# Editing a nanobody against a SET domain methyltransferase

The target is a SET domain-containing protein-lysine N-methyltransferase from an Acidobacteriota bacterium.

Target sequence: MEKVVVHDSAIHGRGVFAARRIEPGEVIIDGCREVLNDEALEALPPEERIFISVMDGQNILMKPPARFVNHSCNPNARGTDRRDIAIRVIEAGEEVTVDYVAEHVPGLRLQCNCRAPNCRGLLVVPASSQE

Starting nanobody, numbered sequentially along the chain: QVQLVESGGGLAKPGGSLRLSCVATGTITPYSNRGWYRQAPGKDRELVAEILHTGKINYADSVKGRFTISRDDAKNAVYLQMSDLKSEDTAVYYCNIWQLDLAGAGGDPDEYWGQGTRVTVSS

Computed backbone of the complex, before any changes:
């Protein structure tokens, strides 16, 4: 049984939702991040190439379901280079979210619709992160 | 709503040059991949050139060294400089932009296409 399901989100587009109760520290999504060399990158269809990020000089392809995880200013998960991990209880039917600012998404300019009580409204991450 | 407007197509002789421009109306973020595709009569649409939001540039083998893609984020534009044109470059050229709509921080991308601009290369 899958821990998560992808369907329409009130935040944006599609989102990732817990299929069952998930406990803090539990790995929600494992993998779904693939390192690609330049040849593999060029072979991707265009709808896939938008999901490329560069980390430590490597091209990383974000795959489903990880690519559909939405932002929240009050997230219930955190992402790593390989996993999304629950940082609090996530009930069945609850949307899995991470903080994109904490994920170091350079060039982010986002009018946030997460509806968290502490919502920052407009998220801005500089295009060039030097830290 | 985003709309893409191409210009710069037309007639050229073999060995000639043309410069295609594509300007988007509406909001395009720097987190966008911008490119050019072409479709010759009776053929499938094929990628010509693309510049990713990461800065990576991809060219079809058939145009490497002859075509140059560039973008201008301030003008919401992507350009294709075509040099050393050949008869096999005859096609309708389409501007394409993919972007992530980050308004809600989701990962469901948007895709936009222009209506196309015709390039004809004949001796």
């Amino acid at each position: 049984m899958e821990k998560v399901v992808v369907h329409d989100s009130a935040i944006h587009g599609r989102g990732v939702f817990a299929a069952r109760r998930i406990e803090p520290g539990e790995v929600i999504i494992d993998g779904c991040r693939e390192v690609l060399n330049d040849e593999a990158l060029e072979a991707l269809p265009p709808e896939e190439r938008i999901f490329i990020s560069v980390m430590d000089g490597q091209n990383i392809l974000m795959k489903p379901p990880a690519r559909f995880v939405n932002h929240s200013c009050n997230p219930n998960a955190r992402g790593t280079d390989r996993r999304d991990i629950a940082i609090r209880v996530i009930e069945a039917g609850e949307e899995v979210t991470v903080d994109y600012v904490a994920e170091h998404v350079p060039g982010l300019r986002l009018q946030c619709n997460c509806r968290a009580p502490n919502c920052r409204g407009l998220l801005v991450v500089p295009a060039s992160s030097q830290e | 709503q985003v709309q893409l407007v191409e210009s710069g197509g037309g007639l050229a002789k073999p060995g000639g040059s043309l410069r295609l421009s594509c300007v988007a109306t509406g909001t395009i973020t720097p987190y966008s991949n911008r490119g050019w595709y072409r479709q010759a009569p009776g053929k499938d649409r094929e990628l010509v050139a693309e510049i990713l939001h990461t800065g990576k540039i991809n060219y079809a083998d058939s145009v490497k060294g002859r075509f140059t893609i560039s973008r201008d984020d301030a003008k919401n534009a992507v350009y294709l400089q075509m040099s050393d044109l050949k008869s096999e470059d005859t096609a309708v050229y389409y501007c394409n932009i993919w972007q992530l709509d980050l308004a809600g921080a989701g990962g469901d991308p948007d895709e936009y296409w222009g209506q196309g601009t015709r390039v004809t290369v004949s001796s």

All structures and effects on binding described here are computed predictions, not experimental measurements.

## Candidate 1: Ser32→Phe, Ala103→Tyr, Gly104→Gln

Made on the starting design, the first template, these edits are predicted to destabilize the complex. In the template, Ser32 of CDR1 grazes target Ile50, Ala103 of CDR3 grazes target Leu110, and Gly104 has no lasting contact. The candidate yields no reliable pose. Three larger side chains may crowd the interface or reshape the loops, but their effects cannot be separated.

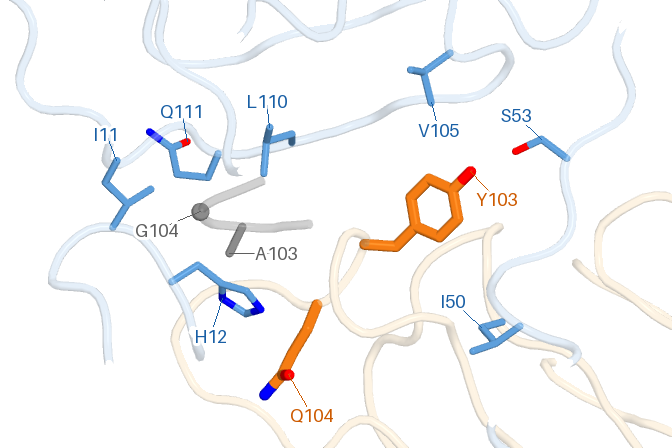
Gly104→Gln and Ala103→Tyr overlaid on the template's pose near target His12, Ile50 and Leu110, with old side chains gray, new ones orange and target residues blue. Each close-up shows one of several predicted models, with close polar atoms joined by dashes; the text counts only contacts that most of the models share.

## Candidate 2: Ala103→Pro

Proline at this CDR3 position gives a predicted gain, and the candidate becomes the template. Alanine brushed target Leu110, whereas proline brushes target Ser53 and Val105. Elsewhere, binder Thr54 gains packing against target Ser53, while binder Leu52 loses its contact with target Arg49. Such light contacts explain little. Proline restricts backbone rotation, so it may hold the loop in a favorable shape.

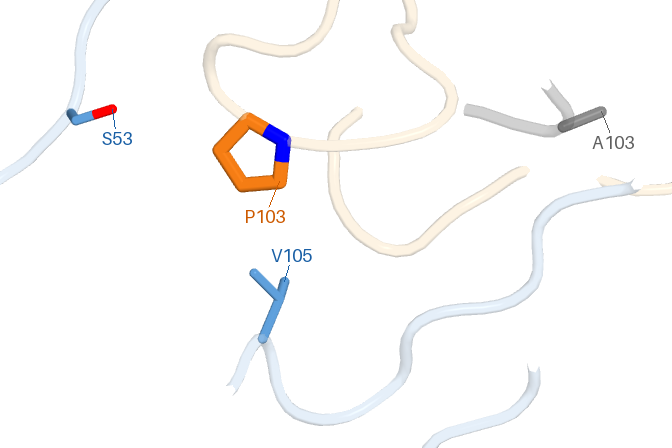
Ala103→Pro beside target Ser53 and Val105, with the old binder overlaid on the new pose.

## Candidate 3: Gly107→Pro

This edit is predicted to destabilize the complex severely, and the template is kept. Gly107 of CDR3 lies lightly against target His12, Gly13, Arg14, Phe51, Phe68 and Asn70. With proline, no dependable pose emerges. A glycine with so many neighbors probably has little room for a side chain, and it may adopt backbone angles that proline cannot.

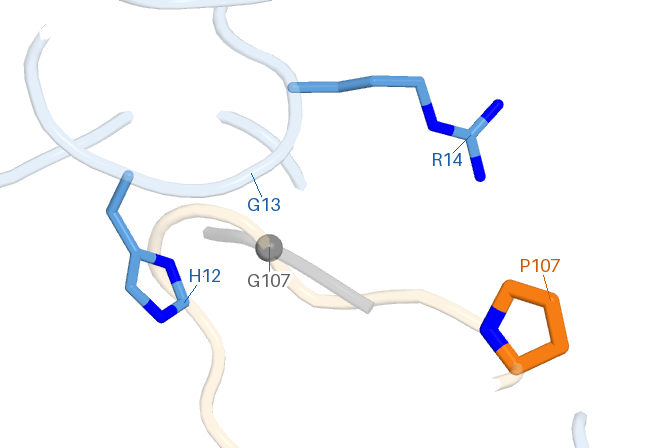
Gly107→Pro overlaid on the template's pose beside target His12, Gly13 and Arg14.

## Candidate 4: Lys56→Gln

Predicted stability is essentially unchanged, so the template stands. Lys56 of CDR2 rests against target Asp38 and forms a salt bridge with target Glu42. Glutamine gives up these contacts and hydrogen-bonds to target Asn59. The salt bridge appears replaceable, perhaps because charge pairs at a protein surface compete with water.

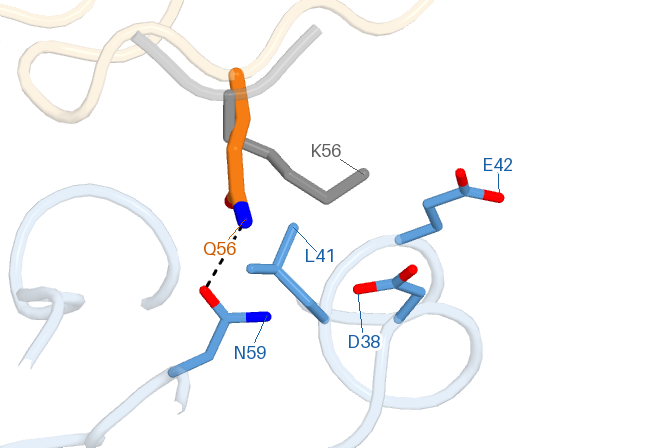
Lys56→Gln among target Asp38, Leu41, Glu42 and Asn59.

## Candidate 5: Tyr31→Arg, Trp98→Arg, Leu102→Tyr

Together these edits bring no clear predicted gain or loss, and none is carried forward here. In CDR1, Tyr31 only skimmed the target, whereas Arg31 hydrogen-bonds to target Ser53 and the backbone of Ile50 and Ile52. In CDR3, Arg98 keeps tryptophan's packing against target Glu47 and Ile50, but not Pro46. Tyr102 retains leucine's contact with target Tyr100, trades Val105 and Leu108 for His12 and Leu110, and hydrogen-bonds to the backbone of His71.

Meanwhile, binder Asn33 loses its hydrogen bond to the backbone of target Arg49, and other packing contacts come and go. The benefits and costs may cancel.

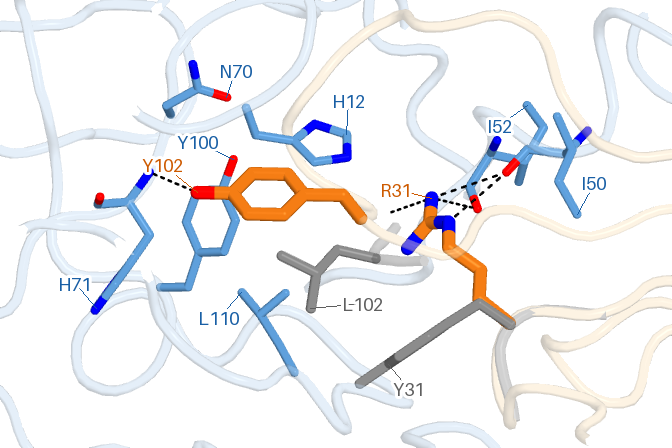
Leu102→Tyr and Tyr31→Arg near target His12, Ile50, Ile52, His71 and Tyr100, with the old binder overlaid on the new pose.

## Candidate 6: Lys56→Glu

The result is a large predicted loss, and the edit is dropped. Lysine lay against target Asp38 and paired with Glu42, but glutamate leaves the binder without a credible pose. Since neutral glutamine was tolerated, losing the positive charge is an unlikely cause. Repulsion between glutamate and the acidic target patch fits both results.

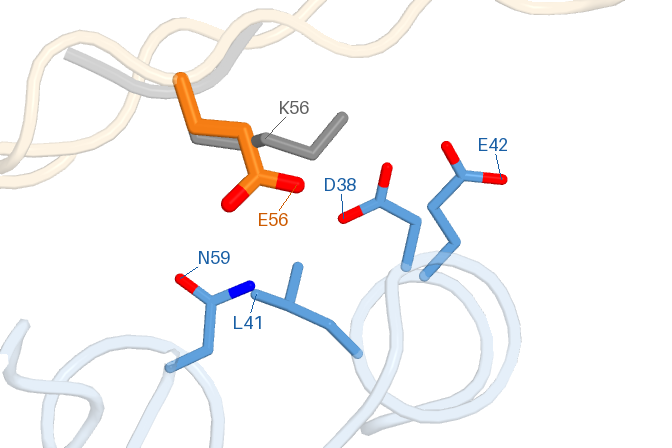
Lys56→Glu overlaid on the template's pose near target Asp38, Leu41, Glu42 and Asn59.

## Candidate 7: Gly107→Thr

Threonine is predicted to destabilize the complex greatly, and the template keeps its glycine. The close approach to target His12, Gly13 and Arg14 gives way to an unresolved pose. Both a ring and a small branched side chain have now fared badly here, which suggests a need for glycine's small size or its backbone freedom.

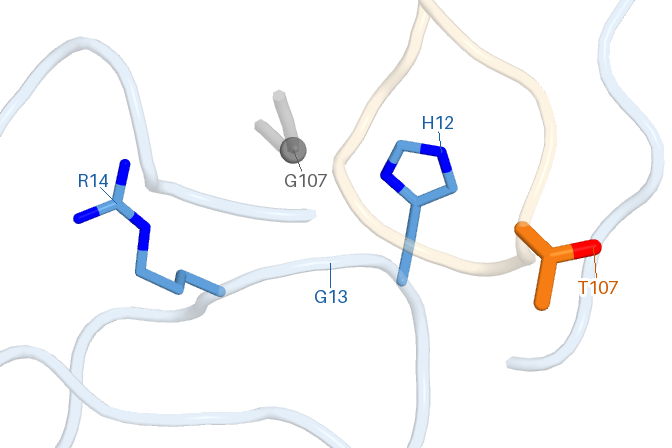
Gly107→Thr overlaid on the template's pose beside target His12, Gly13 and Arg14.

## Candidate 8: His53→Tyr

A large predicted loss rules out this CDR2 edit. His53 hydrogen-bonds to the backbone of target Ile50 and Ile52, and the tyrosine candidate cannot be placed with confidence. Backbone groups offer little flexibility to a bonding partner. Tyrosine's hydroxyl lies farther out than histidine's ring nitrogens, so it probably cannot reproduce the geometry.

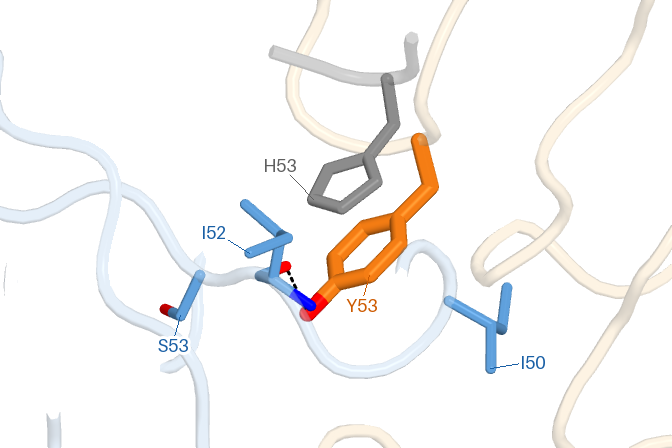
His53→Tyr beside target Ile50, Ile52 and Ser53.

## Candidate 9: Tyr31→Glu, Trp98→Asn, Gly106→Ile

This combination is predicted to destabilize the complex sharply and is set aside. In the template, Tyr31 makes glancing contacts and Trp98 lies against target Pro46, Glu47 and Ile50. The backbone of Gly106, in CDR3, hydrogen-bonds to target His12, Tyr100 and the backbone of Arg67. No reliable pose remains after the edits. Isoleucine could disrupt that close backbone approach, although the other two edits may contribute.

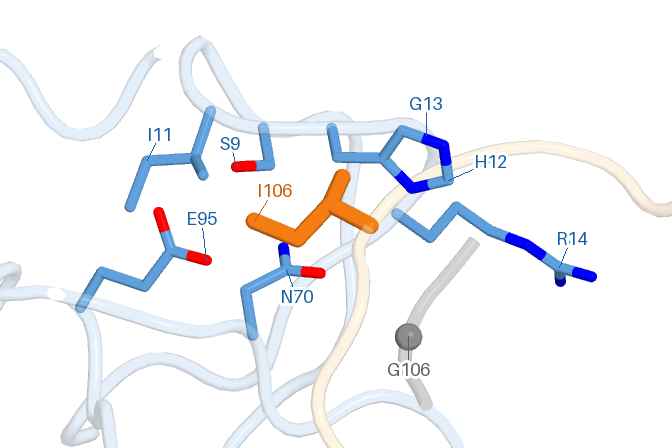
Gly106→Ile overlaid on the template's pose near target Ile11, His12, Gly13, Arg14 and Asn70.

## Candidate 10: Trp98→Arg

On its own, this edit is predicted to stabilize the complex, and it joins Pro103 in the template. Arginine loses tryptophan's contact with target Pro46 but still lies against Glu47 and Ile50. Further packing appears between binder Leu52 and target Arg49, binder Asp101 and target Tyr100, and binder Asp108 and target Phe68.

Arginine's hydrocarbon stem can cover isoleucine, and its charge may suit the nearby glutamate, although no salt bridge is modelled. In candidate 5, the accompanying edits may have masked this benefit.

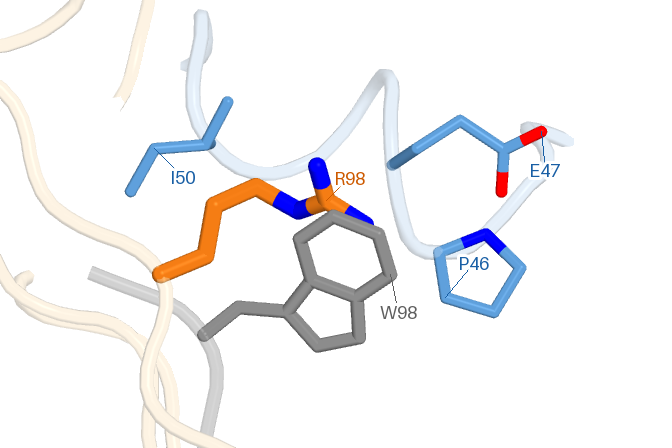
Trp98→Arg beside target Pro46, Glu47 and Ile50.

## Candidate 11: Asp110→Leu

The edit brings a predicted loss and is not retained. Asp110 of CDR3 hydrogen-bonds to target His12, whereas leucine finds no persistent partner. The likely cost is a polar interaction removed without any hydrophobic packing in return.

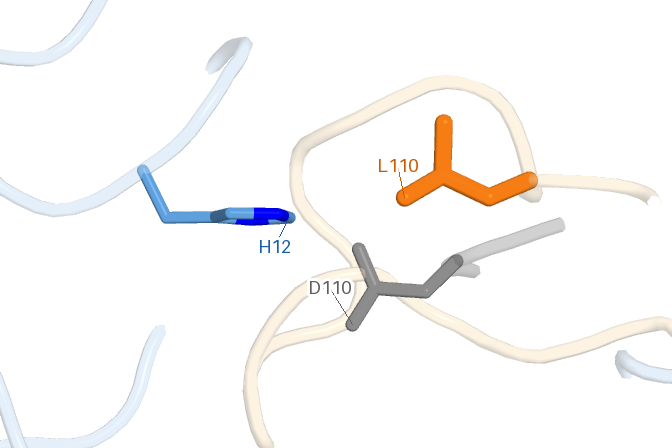
Asp110→Leu near target His12.

## Candidate 12: Thr54→Met, Asp101→Gly, Gly104→Ser

These edits are predicted to destabilize the complex, so the template stays. In CDR2, Met54 contacts target Ile52 and Val54 just as threonine did. In CDR3, Asp101 packed against target Tyr100 and Leu110, but glycine only grazes His12 and Leu110. Ser104 settles against target Asn70, replacing glycine's light contacts around Ile50 to Ser53, Met62 and Arg67. The pose shifts, and neighboring CDR3 residues rearrange their packing. A changed loop shape is a plausible cause, but no single edit can be blamed.

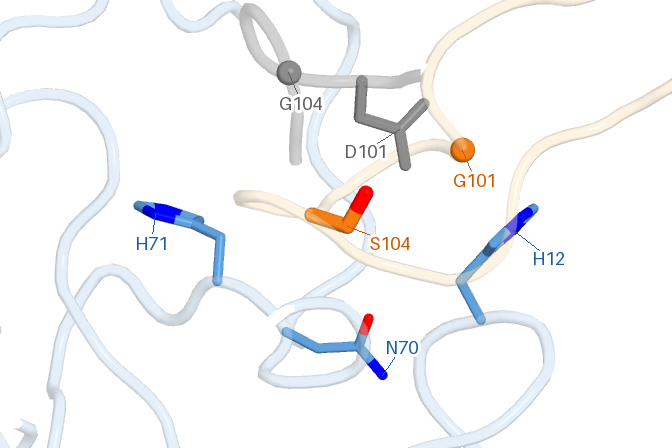
Gly104→Ser and Asp101→Gly near target His12, Asn70 and His71, with the old binder overlaid on the new pose.

## Candidate 13: Asn33→Asp

Although it preserves side-chain size, this CDR1 edit causes a large predicted loss and is discarded. Both residues pack against target Ile50, but the hydrogen bond moves from the backbone of target Arg49 to that of Ile50. Binder Glu50 and His53 gain packing, while binder Thr54, Asp101 and Asp108 lose some.

Asparagine's side chain can donate a hydrogen bond, whereas charged aspartate can only accept one. Yet candidate 5 lost the Arg49 bond without a net penalty, so placing a negative charge against the hydrophobic Ile50 may be the greater cost.

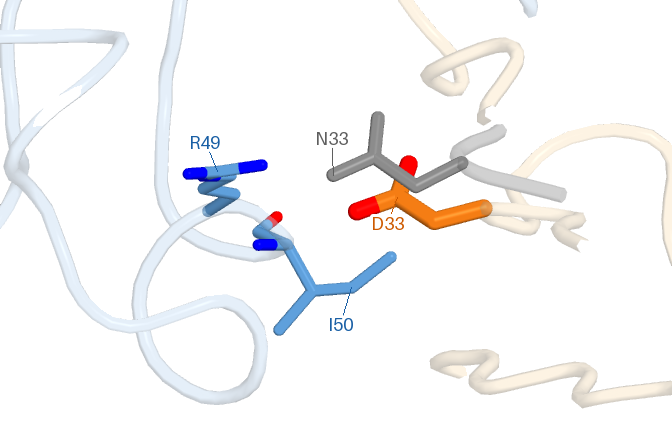
Asn33→Asp beside target Arg49 and Ile50.

## Candidate 14: Asn58→Leu, Tyr59→His, Leu102→Tyr

The trio is predicted to stabilize the complex, and all three edits enter the template. In CDR2, Asn58 only brushed target Glu42 and Arg49, while leucine packs against both and against Leu41. Position 59 has no stable contact before or after. In CDR3, Leu102 touched target Tyr100 and Val105. Tyrosine packs against target His12, Asn70, Tyr100 and Leu110 and hydrogen-bonds to the backbone of His71.

The pose shifts. Binder Lys56 switches its salt bridge from target Glu42 to Asp38, binder Tyr31 bonds to the backbone of target Arg109, and binder Asp101 loses packing. Better surface coverage by Leu58 and Tyr102 may explain the gain, but neither is tested alone, and Tyr102 also appeared in the neutral candidate 5.

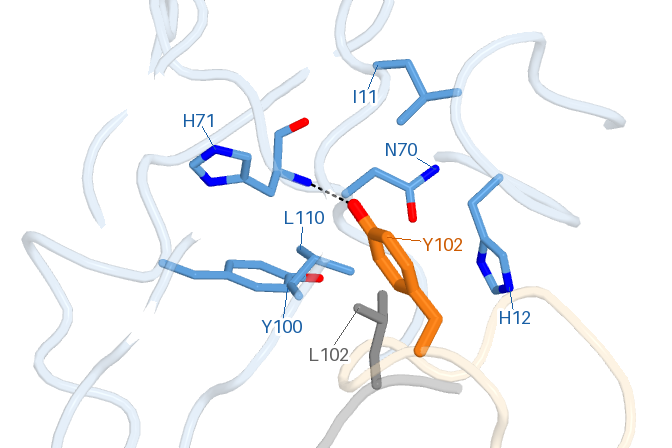
Leu102→Tyr among target His12, Asn70, His71, Tyr100 and Leu110, with the old binder overlaid on the new pose.

## Candidate 15: Glu50→Trp, Pro103→Ile, Gly107→Ser

A large predicted loss follows, and the template is unchanged. Trp50 in CDR2 replaces glutamate's salt bridge to target Arg49 with packing alone. Pro103 sat against target Tyr100 and Leu108, whereas isoleucine only skims Ile50, Ile52 and Tyr100. Ser107 keeps glycine's light contacts with target His12, Gly13 and Arg14. Binder Asn33 and Tyr102 also lose their hydrogen bonds to the target backbone. Any of the edits could contribute, and two remove residues that earlier candidates favored.

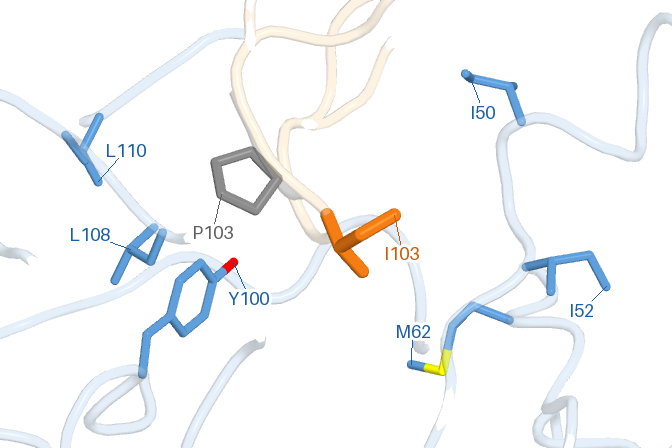
Pro103→Ile among target Ile50, Ile52, Met62, Tyr100, Leu108 and Leu110.

## The resulting design

Candidate 14 is the best design overall, carrying Asn58→Leu, Tyr59→His, Trp98→Arg, Leu102→Tyr and Ala103→Pro. It shows a large predicted gain over the start, with moderate confidence in the modelled interface.

Final sequence: QVQLVESGGGLAKPGGSLRLSCVATGTITPYSNRGWYRQAPGKDRELVAEILHTGKILHADSVKGRFTISRDDAKNAVYLQMSDLKSEDTAVYYCNIRQLDYPGAGGDPDEYWGQGTRVTVSS

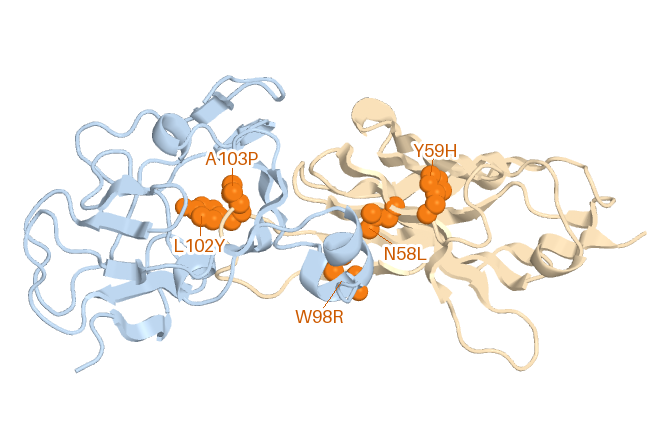
The whole final complex, with the target pale blue, the binder pale orange and side chains that differ from the start shown as orange spheres.

## What the predictions favor for this target

Around target Arg49 to Ile52, the predictions favor precise hydrogen bonding to the backbone by binder Asn33 and His53. Binder Glu50 pairs with target Arg49, and binder Leu100 and Pro109 cover target Ile50 and Phe51. Arginine is preferred to tryptophan at binder position 98, beside target Glu47.

At target Asp38, Leu41 and Glu42, binder position 56 accepts lysine or neutral glutamine, while leucines at 52 and 58 supply packing. Binder Asp61 remains near the like-charged Glu42, an untested possible weakness.

Near target His12, Arg14 and Tyr100, the favored CDR3 has proline at 103, glycine at 107 and aspartate at 108 and 110. Tyr102 and Gly106 also fit this region, although their support comes only from combined edits.

The predictions argue against negative charge at binder positions 33 and 56, tyrosine at 53, leucine at 110, and added bulk where the CDR3 glycines approach the target.